The target is poly [ADP-ribose] polymerase 4-like from Sauria, possibly a single domain of it.

Target sequence: MLLDLDVHHLIDVSLAKNGIQSLGPKGKEKLLRLIATLLVLQAIYFKQLEGLIFKSLMKLKDSPPSWALNPVKKAIEWANKTNREFPGICQRLQLGKDWDDVTKNLLGI

Starting binder: SEDDDFFLRELIKLLRRLLKESGSSPPFSRRDRRIFLAVMREVIKITKGEGNEEEKEEAEELERELEEWEEEEEAD

This is the structural model for those sequences.
Amino acid sequence: MLLDLDVHHLIDVSLAKNGIQSLGPKGKEKLLRLIATLLVLQAIYFKQLEGLIFKSLMKLKDSPPSWALNPVKKAIEWANKTNREFPGICQRLQLGKDWDDVTKNLLGI
Amino acid sequence: SEDDDFFLRELIKLLRRLLKESGSSPPFSRRDRRIFLAVMREVIKITKGEGNEEEKEEAEELERELEEWEEEEEAD
Repeated sequence: MLLDLDVHHLIDVSLAKNGIQSLGPKGKEKLLRLIATLLVLQAIYFKQLEGLIFKSLMKLKDSPPSWALNPVKKAIEWANKTNREFPGICQRLQLGKDWDDVTKNLLGI
Repeated sequence: SEDDDFFLRELIKLLRRLLKESGSSPPFSRRDRRIFLAVMREVIKITKGEGNEEEKEEAEELERELEEWEEEEEAD
């Protein structure tokens, strides 16, 4: 939080504090991958890099530039699929309202 | 393979793009650069732990690029 982003530590503390121990090591690692992906997407979205236009954190407006089409679309597709494995996790971990709010808070934007 | 393995490679490609964009004119603020570096380091840590050998090599390469970029910023 100070000058170090440590998502692994944050998630460990939140899981313990909220009594969500059933996630298991694979579940925790997949959640960490999800948060990392969403942080990258939020950074791209916040800076509007290369003319990419987001409707929301996990949704592009139609027809993004071709160089970005595969990697950003694949990241969004994976994040949407993976997020369904963790219903309500933002609220259950008391991280924020939704992933847009959570990632903005983590990035200090 | 699984979507997770393929996605880590694509995520690393996005991070390399972001690193290059952070040096464009006008440059990102010092605060914004620290945020991007923190995100990139977090993804590198996860990839080194969970990625296949190809992804781990890409993460190591990204880490070296990141360290060089930080050294150039501090040398000024």

All structures here are computed models, and the binding outcomes drawn from them are predictions rather than measurements.

## Mutant 1: Asp4

With aspartate 4 to alanine, in the binder's first helix, binding is expected to decrease relative to the starting design, which stays the reference. Asp4 hydrogen-bonds to the target's Trp78, whereas alanine only rests against target Arg33. Losing that polar anchor is a plausible cause.

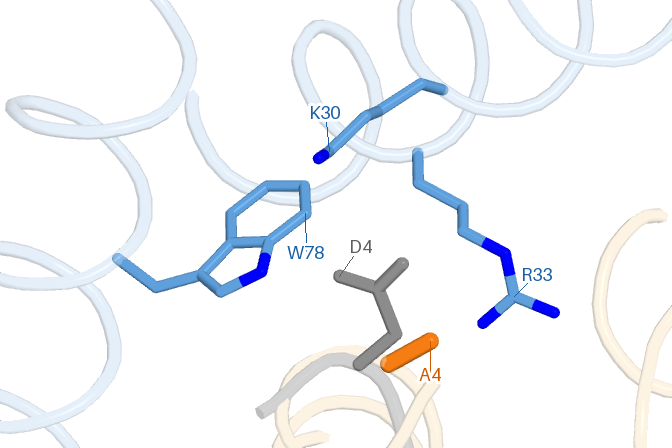
Aspartate 4 to alanine near target Lys30, Arg33 and Trp78, with the old side chain gray, the new one orange and target residues blue. These views use one predicted model apiece and draw its polar contacts as dashes; only those that persist from model to model count as bonds in the text.

## Mutant 2: Phe7

With phenylalanine 7 to isoleucine, engagement with the target likely intensifies, and this mutant becomes the reference. The first-helix ring lies against the target's Thr37, Lys74, Ala75 and Trp78; isoleucine keeps Trp78 and adds Arg33. Binder Glu10 gains a salt bridge to target Lys74, and binder Glu50 a hydrogen bond to target His8. A smaller hydrophobic side chain may let the helices seat better.

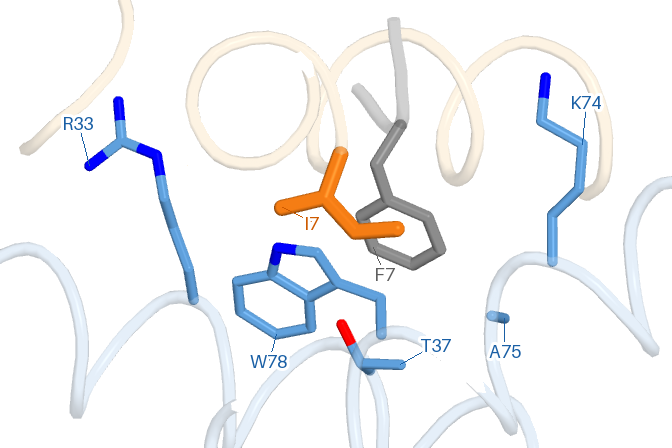
Phenylalanine 7 to isoleucine, with target Arg33, Thr37, Lys74, Ala75 and Trp78.

## Mutant 3: Glu50

Once glutamate 50 to valine is introduced in the second helix, the predicted interaction strengthens, giving a new reference. Glutamate hydrogen-bonds to the target's His8 but sits close to the like-charged Glu29. Valine gives up that bond, nestles against target Glu29 and Arg33, and keeps the backbone hydrogen bond to Arg33. Relief of charge repulsion probably outweighs the loss.

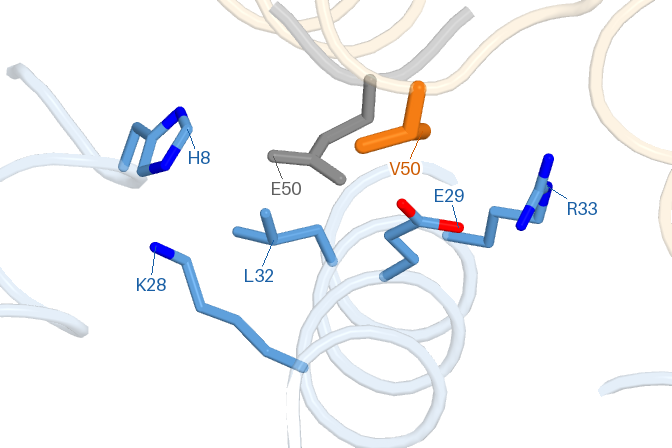
Glutamate 50 to valine, with target His8, Lys28, Glu29, Leu32 and Arg33.

## Mutant 4: Asp4, Arg17, Ser22, Gly51

The mutant combining aspartate 4 to methionine, arginine 17 to glutamate, serine 22 to alanine and glycine 51 to alanine is predicted to bind far more loosely than the reference. The model cannot place it reliably. In the reference, Asp4 forms a salt bridge with target Lys30 and Arg17 leans on target Trp67, while the other two contribute little contact. Methionine cannot make that bridge, though no mutation is isolated here.

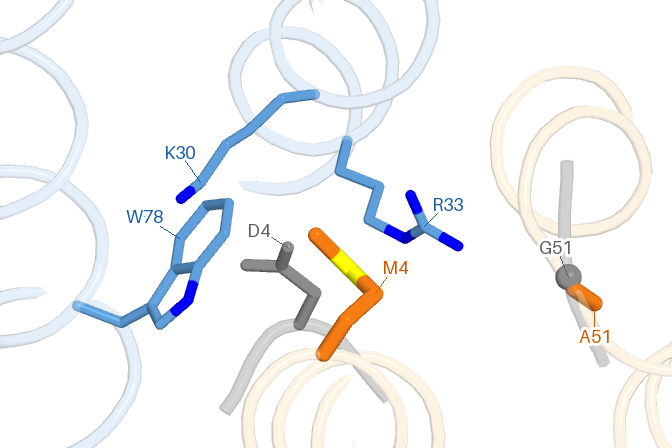
Aspartate 4 to methionine and glycine 51 to alanine, laid onto the reference pose near target Lys30, Arg33 and Trp78.

## Mutant 5: Glu53

Glutamate 53 to glycine, in the third helix, leaves predicted binding about as it is and is not kept. Neither residue makes lasting contact with the target.

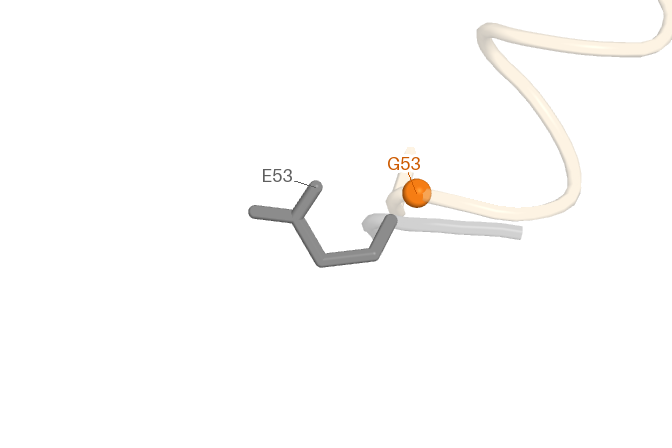
Glutamate 53 to glycine, with no target residue close enough to draw.

## Mutant 6: Leu8

With leucine 8 to lysine, binding is expected to fall far below the reference. This first-helix leucine lies against the target's Arg33, and the mutant has no dependable docked position. A positive charge beside that arginine is probably repelled.

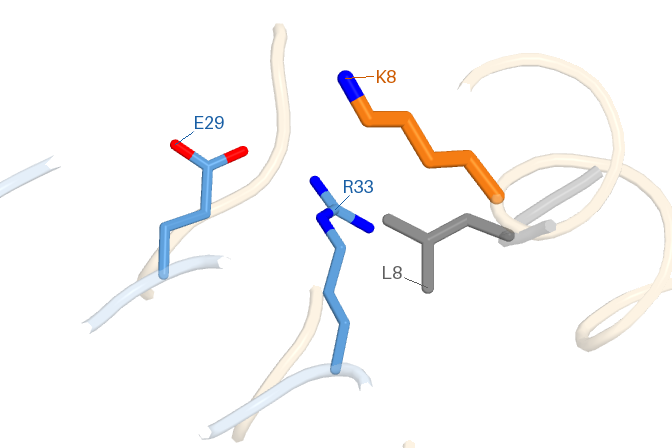
Leucine 8 to lysine, with target Glu29 and Arg33.

## Mutant 7: Asp5, Glu21, Glu42, Val50

With aspartate 5 to histidine, glutamate 21 to histidine, glutamate 42 to aspartate and valine 50 to serine, engagement likely fades sharply. Positions 5 and 21 only graze the target before and after. Asp42, in the second helix, remains near the like-charged target Asp6 and loses glutamate's hydrogen bond to the target's Val7 backbone. Ser50 merely brushes target Glu29 and Arg33. The binder shifts, suggesting a loosened second helix.

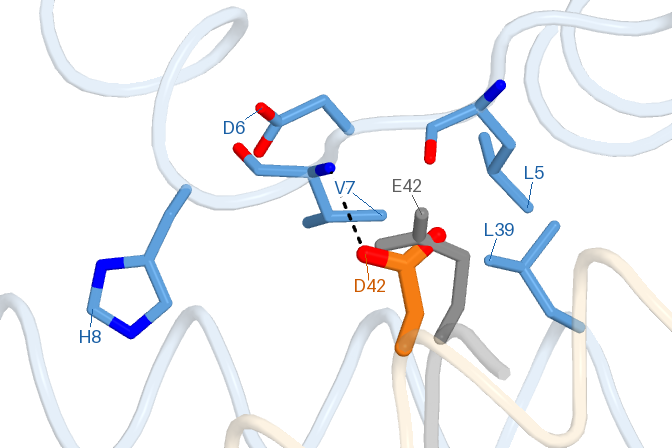
Glutamate 42 to aspartate, with target Leu5, Asp6, Val7, His8 and Leu39.

## Mutant 8: Leu11, Arg17, Val39, Ile46

Once leucine 11 to aspartate, arginine 17 to tryptophan, valine 39 to phenylalanine and isoleucine 46 to phenylalanine are introduced, the predicted interaction weakens greatly. Leu11 covers the target's Ala36, Thr37 and Val40; aspartate hydrogen-bonds to Thr37 but brings charge onto a largely nonpolar surface. Trp17 adds target Ile44, while Phe39 loses target Leu39 and Phe46 loses target Val7. The pose moves, and either buried charge or extra bulk could be responsible.

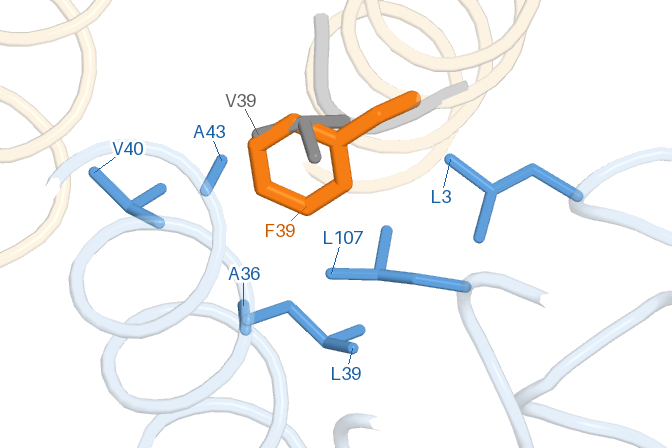
Valine 39 to phenylalanine, with target Leu3, Ala36, Leu39, Val40, Ala43 and Leu107.

## Mutant 9: Asp32

The aspartate 32 to glutamine mutant is predicted to bind much like the reference, which stays unchanged. Aspartate, in the second helix, hardly reaches the target's Glu50. Glutamine lies against target Phe46 and Lys47 and hydrogen-bonds to their backbone, yet these added contacts bring no evident benefit.

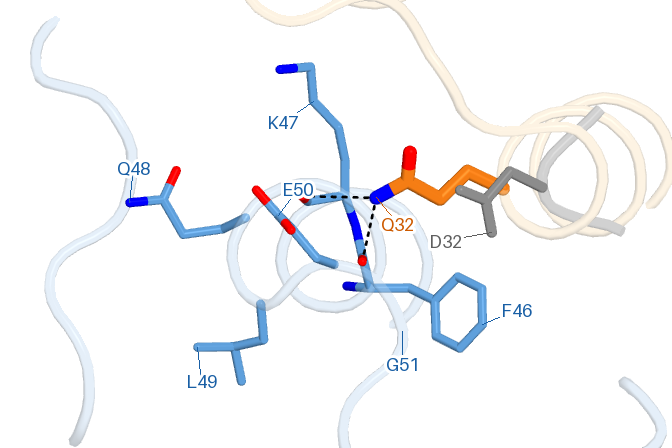
Aspartate 32 to glutamine, with the target stretch from Phe46 to Gly51.

## Mutant 10: Ser25, Pro26, Val39, Ile46

Serine 25 to methionine, proline 26 to isoleucine, valine 39 to alanine and isoleucine 46 to methionine together weaken predicted binding severely. Loop positions 25 and 26 stay clear of the target, and Met46 keeps isoleucine's partners. Ala39 only skims the target's Leu39, Val40 and Leu107, which valine contacts firmly. An underfilled hydrophobic patch is a likely cause, though losing proline could also alter the loop.

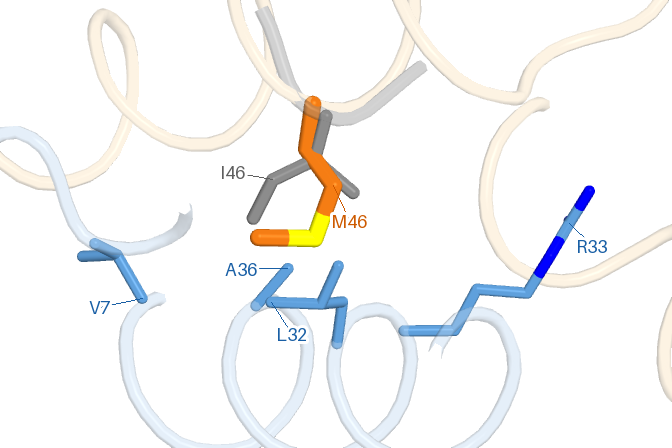
Isoleucine 46 to methionine, with target Val7, Leu32, Arg33 and Ala36.

## Mutant 11: Arg31, Phe36, Val39, Glu42

With arginine 31 to asparagine, phenylalanine 36 to tyrosine, valine 39 to leucine and glutamate 42 to aspartate, binding is expected to decrease. Asn31 loses arginine's contact with target Ile109, while Tyr36 newly reaches target Phe46 and Lys47. Leu39 trades the target's Leu39 and Val40 for Ala43 and Phe46, and Asp42 retains only target Val7, without the hydrogen bond. The binder shifts, and the new contacts apparently fail to compensate.

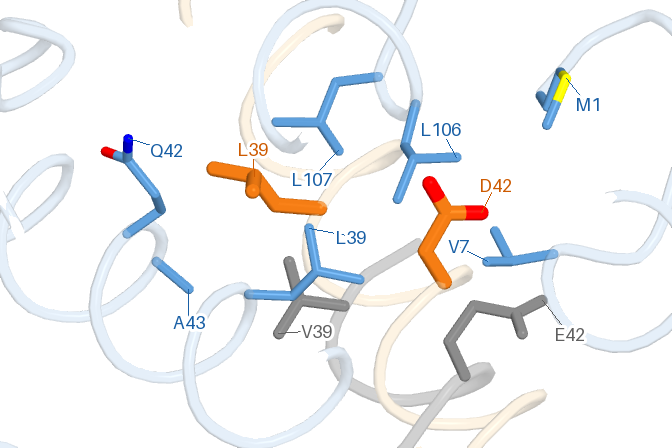
Valine 39 to leucine and glutamate 42 to aspartate, with target residues including Val7, Leu39, Ala43 and Leu107.

## Mutant 12: Leu18, Glu42, Glu61, Glu71

With leucine 18 to histidine, glutamate 42 to lysine, glutamate 61 to arginine and glutamate 71 to arginine, engagement likely intensifies, and all four carry into the new reference. Lys42 removes the negative charge beside target Asp6, hydrogen-bonds to the backbone of target Leu3 and Leu5, and lies along Val7, Leu39 and Leu106. Position 18 leaves target Trp67 for Leu49 and a hydrogen bond to the target's Glu50. Positions 61 and 71 stay off the interface.

The pose shifts, restoring the bond from binder Asp4 to target Trp78 and breaking the bridge from binder Glu10 to target Lys74. The charge reversal at 42 is an attractive explanation, but it is not tested alone.

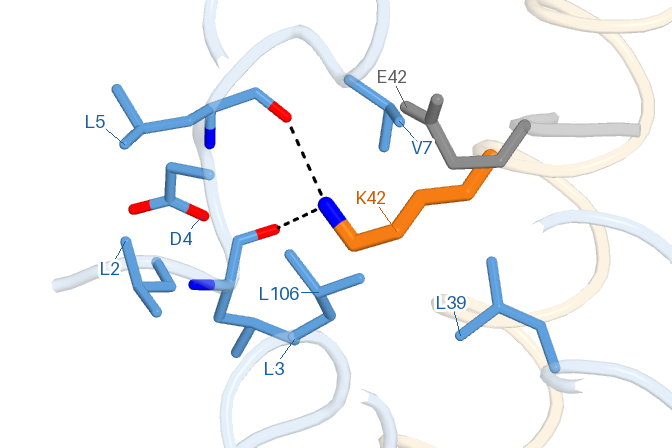
Glutamate 42 to lysine, with target Leu2, Leu3, Asp4, Leu5, Val7, Leu39 and Leu106.

## Mutant 13: Lys20, Val39, Val43, Ile46

Once lysine 20 to arginine, valine 39 to isoleucine, valine 43 to alanine and isoleucine 46 to valine are introduced, the predicted interaction weakens. Position 20 stays out of contact. Ile39 leaves target Val40 and adds Gln42 and Phe46, Ala43 settles closer to target Leu39 and Val40, and Val46 loses target Leu32. Even these conservative swaps seem to disturb the fit, and binder His18 loses its hydrogen bond.

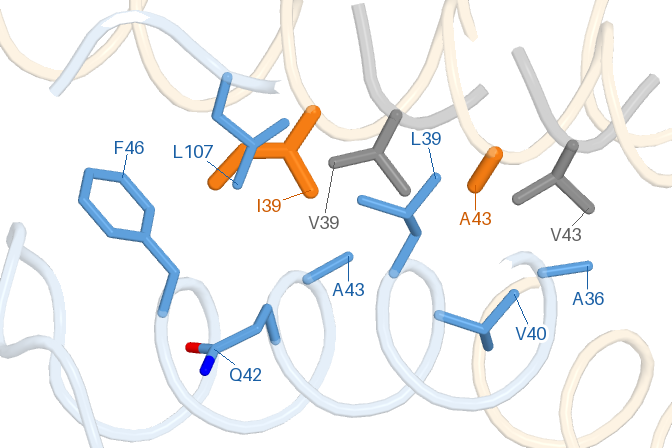
Valine 39 to isoleucine and valine 43 to alanine, with target residues including Ala36, Leu39, Val40 and Leu107.

## Mutant 14: Leu8, Leu11, Leu15, Arg34

The mutant with leucine 8 to isoleucine, leucine 11 to lysine, leucine 15 to methionine and arginine 34 to tyrosine is predicted to bind far more loosely. Ile8 moves closer to target Arg33, Met15 keeps target Val40, and Tyr34 loses arginine's faint contacts. Lys11 hydrogen-bonds to target Thr37 but, like aspartate earlier, places charge against Val40. That is the likeliest cost, and binder Ile7 also slips off target Lys74 and Ala75.

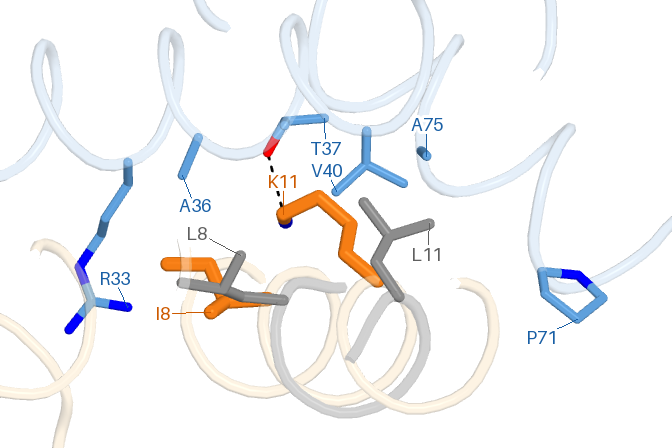
Leucine 11 to lysine and leucine 8 to isoleucine, with target Arg33, Ala36, Thr37, Val40, Pro71 and Ala75.

## Mutant 15: Asp4, Asp32, Ile35, Val39

Aspartate 4 to alanine, aspartate 32 to glutamate, isoleucine 35 to leucine and valine 39 to isoleucine together weaken predicted binding. Ala4 still touches target Trp78 but loses the hydrogen bond to it and the salt bridge to Lys30. Glu32 drops the bridge that Asp32 now makes to target Lys47, Leu35 loses target Phe46, and Ile39 exchanges target Val40 for Leu39. The missing polar links probably matter, consistent with mutant 1.

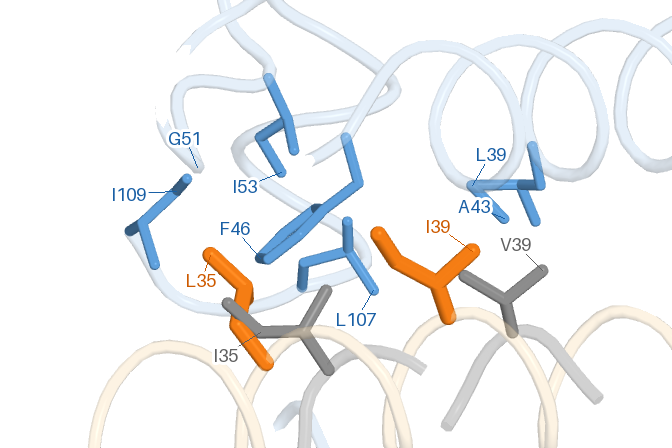
Valine 39 to isoleucine and isoleucine 35 to leucine, with target residues including Leu39, Phe46, Leu107 and Ile109.

## Mutant 16: Ile7, Leu15, Arg34, Glu55

With isoleucine 7 to asparagine, leucine 15 to phenylalanine, arginine 34 to phenylalanine and glutamate 55 to glutamine, binding is expected to drop steeply. Asn7 abandons the target's Lys74, Ala75 and Trp78, and Gln55 loses a third-helix salt bridge to target Arg33. Phe15 moves from target Val40 to Ala43, Ile44 and Trp67, while Phe34 makes no lasting contact. The losses at 7 and 55 could each contribute.

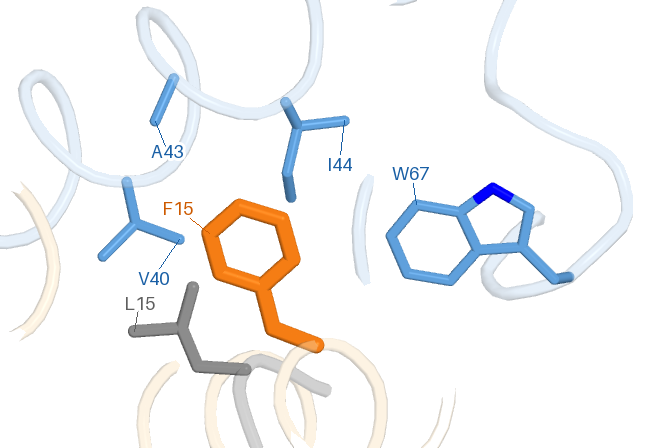
Leucine 15 to phenylalanine, with target Val40, Ala43, Ile44 and Trp67.

## Mutant 17: Asp4, Leu11, Lys42, Ile46

With aspartate 4 to histidine, leucine 11 to valine, lysine 42 to aspartate and isoleucine 46 to asparagine, engagement likely fades drastically. No trustworthy pose emerges. The mutations remove the acid paired with target Lys30, shorten the side chain over target Val40, return negative charge near target Asp6, and put a polar group where isoleucine meets target Val7, Leu32 and Ala36. Their effects cannot be separated.

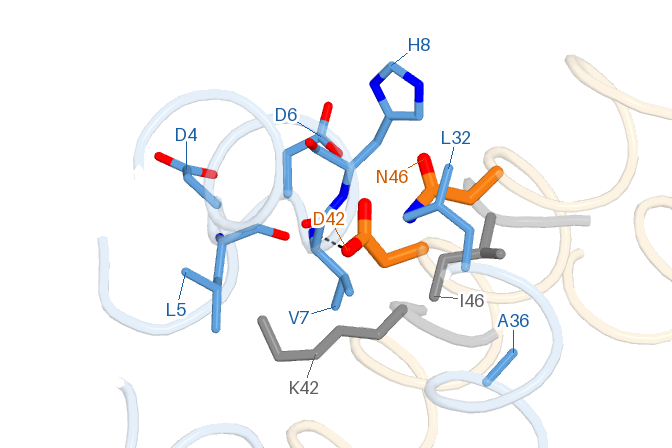
Lysine 42 to aspartate and isoleucine 46 to asparagine, with target Asp4 through His8, Leu32 and Ala36.

## Mutant 18: Asp3

Once aspartate 3 to glutamate is introduced, the predicted interaction stays about the same, and the mutation is not kept. The longer side chain forms a salt bridge with target Lys81, where aspartate has no steady partner. At the start of the first helix, this pair may be too exposed to add much.

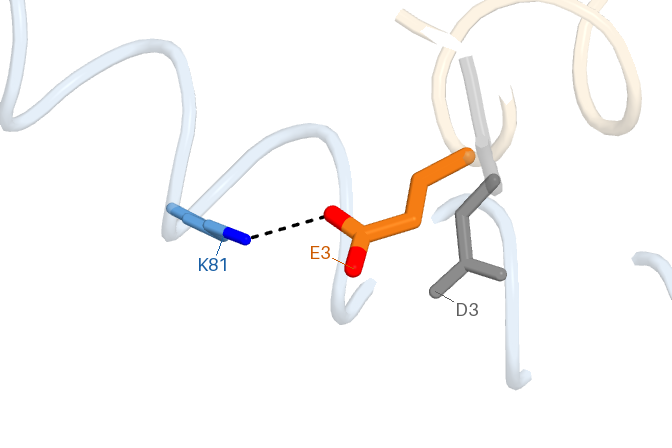
Aspartate 3 to glutamate, with target Lys81.

## Mutant 19: Asp4, Leu14, His18, Lys42

The mutant with aspartate 4 to histidine, leucine 14 to histidine, histidine 18 to alanine and lysine 42 to asparagine is predicted to bind far more loosely. His4 hydrogen-bonds to target Arg33 and Thr37 but lacks the Lys30 bridge. His14 loses target Ile44, and Ala18 cannot hydrogen-bond to target Glu50. Asn42 still bonds to the target backbone but no longer reaches Leu3, Leu39 or Leu106. These losses probably add up.

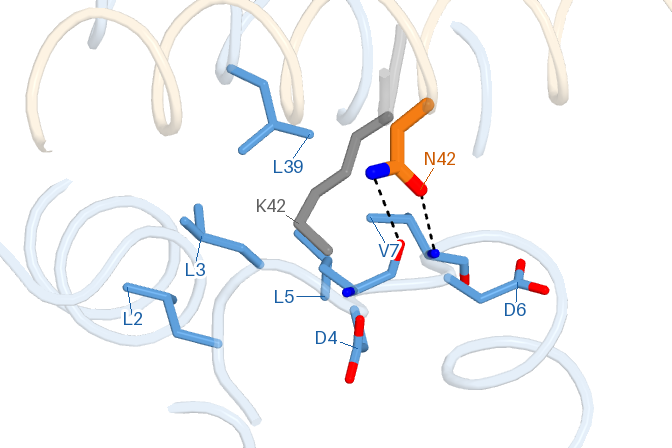
Lysine 42 to asparagine, with target Leu2 through Val7 and Leu39.

## What the target wants

The best design is mutant 12, which carries Ile7, His18, Lys42, Val50, Arg61 and Arg71 and is predicted to bind far better than the start, with a confidently modeled interface.

Final binder: SEDDDFILRELIKLLRRHLKESGSSPPFSRRDRRIFLAVMRKVIKITKGVGNEEEKEEAERLERELEEWEREEEAD

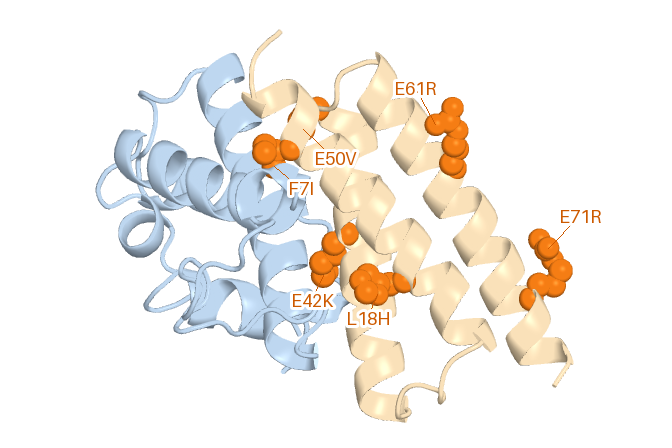
The final complex, with the target pale blue, the binder pale orange and side chains that differ from the start as orange spheres.

The predictions favor a center of medium-sized aliphatic side chains. On the first helix, Ile7 meets target Trp78, Leu11 and Leu15 cover target Val40, and Leu14 meets target Ile44. On the second, Ile35 touches target Phe46 and Ile109, Val39 fits target Val40, Ala43 and Leu107, and Ile46 fits target Val7, Leu32 and Ala36. Every mutant that changes 11, 39 or 46 fares worse, though always alongside other mutations.

Around this center, the models favor complementary polar groups: binder Asp4 with target Lys30 and Trp78, Arg17 and His18 with target Glu50, Asp32 with target Lys47, Lys45 with target Asp6, and Glu55 with target Arg33. Position 42 appears to suit a long, positive side chain that reaches the target's N-terminal backbone, and position 50 a nonpolar one beside target Glu29.

The predictions argue against replacing Asp4, putting lysine at 8, and using acids at 42 or 50. Less directly, they disfavor charged or polar residues at 7, 11 and 46. Extra peripheral contacts, such as those from Glu3 or Gln32, bring no clear predicted gain.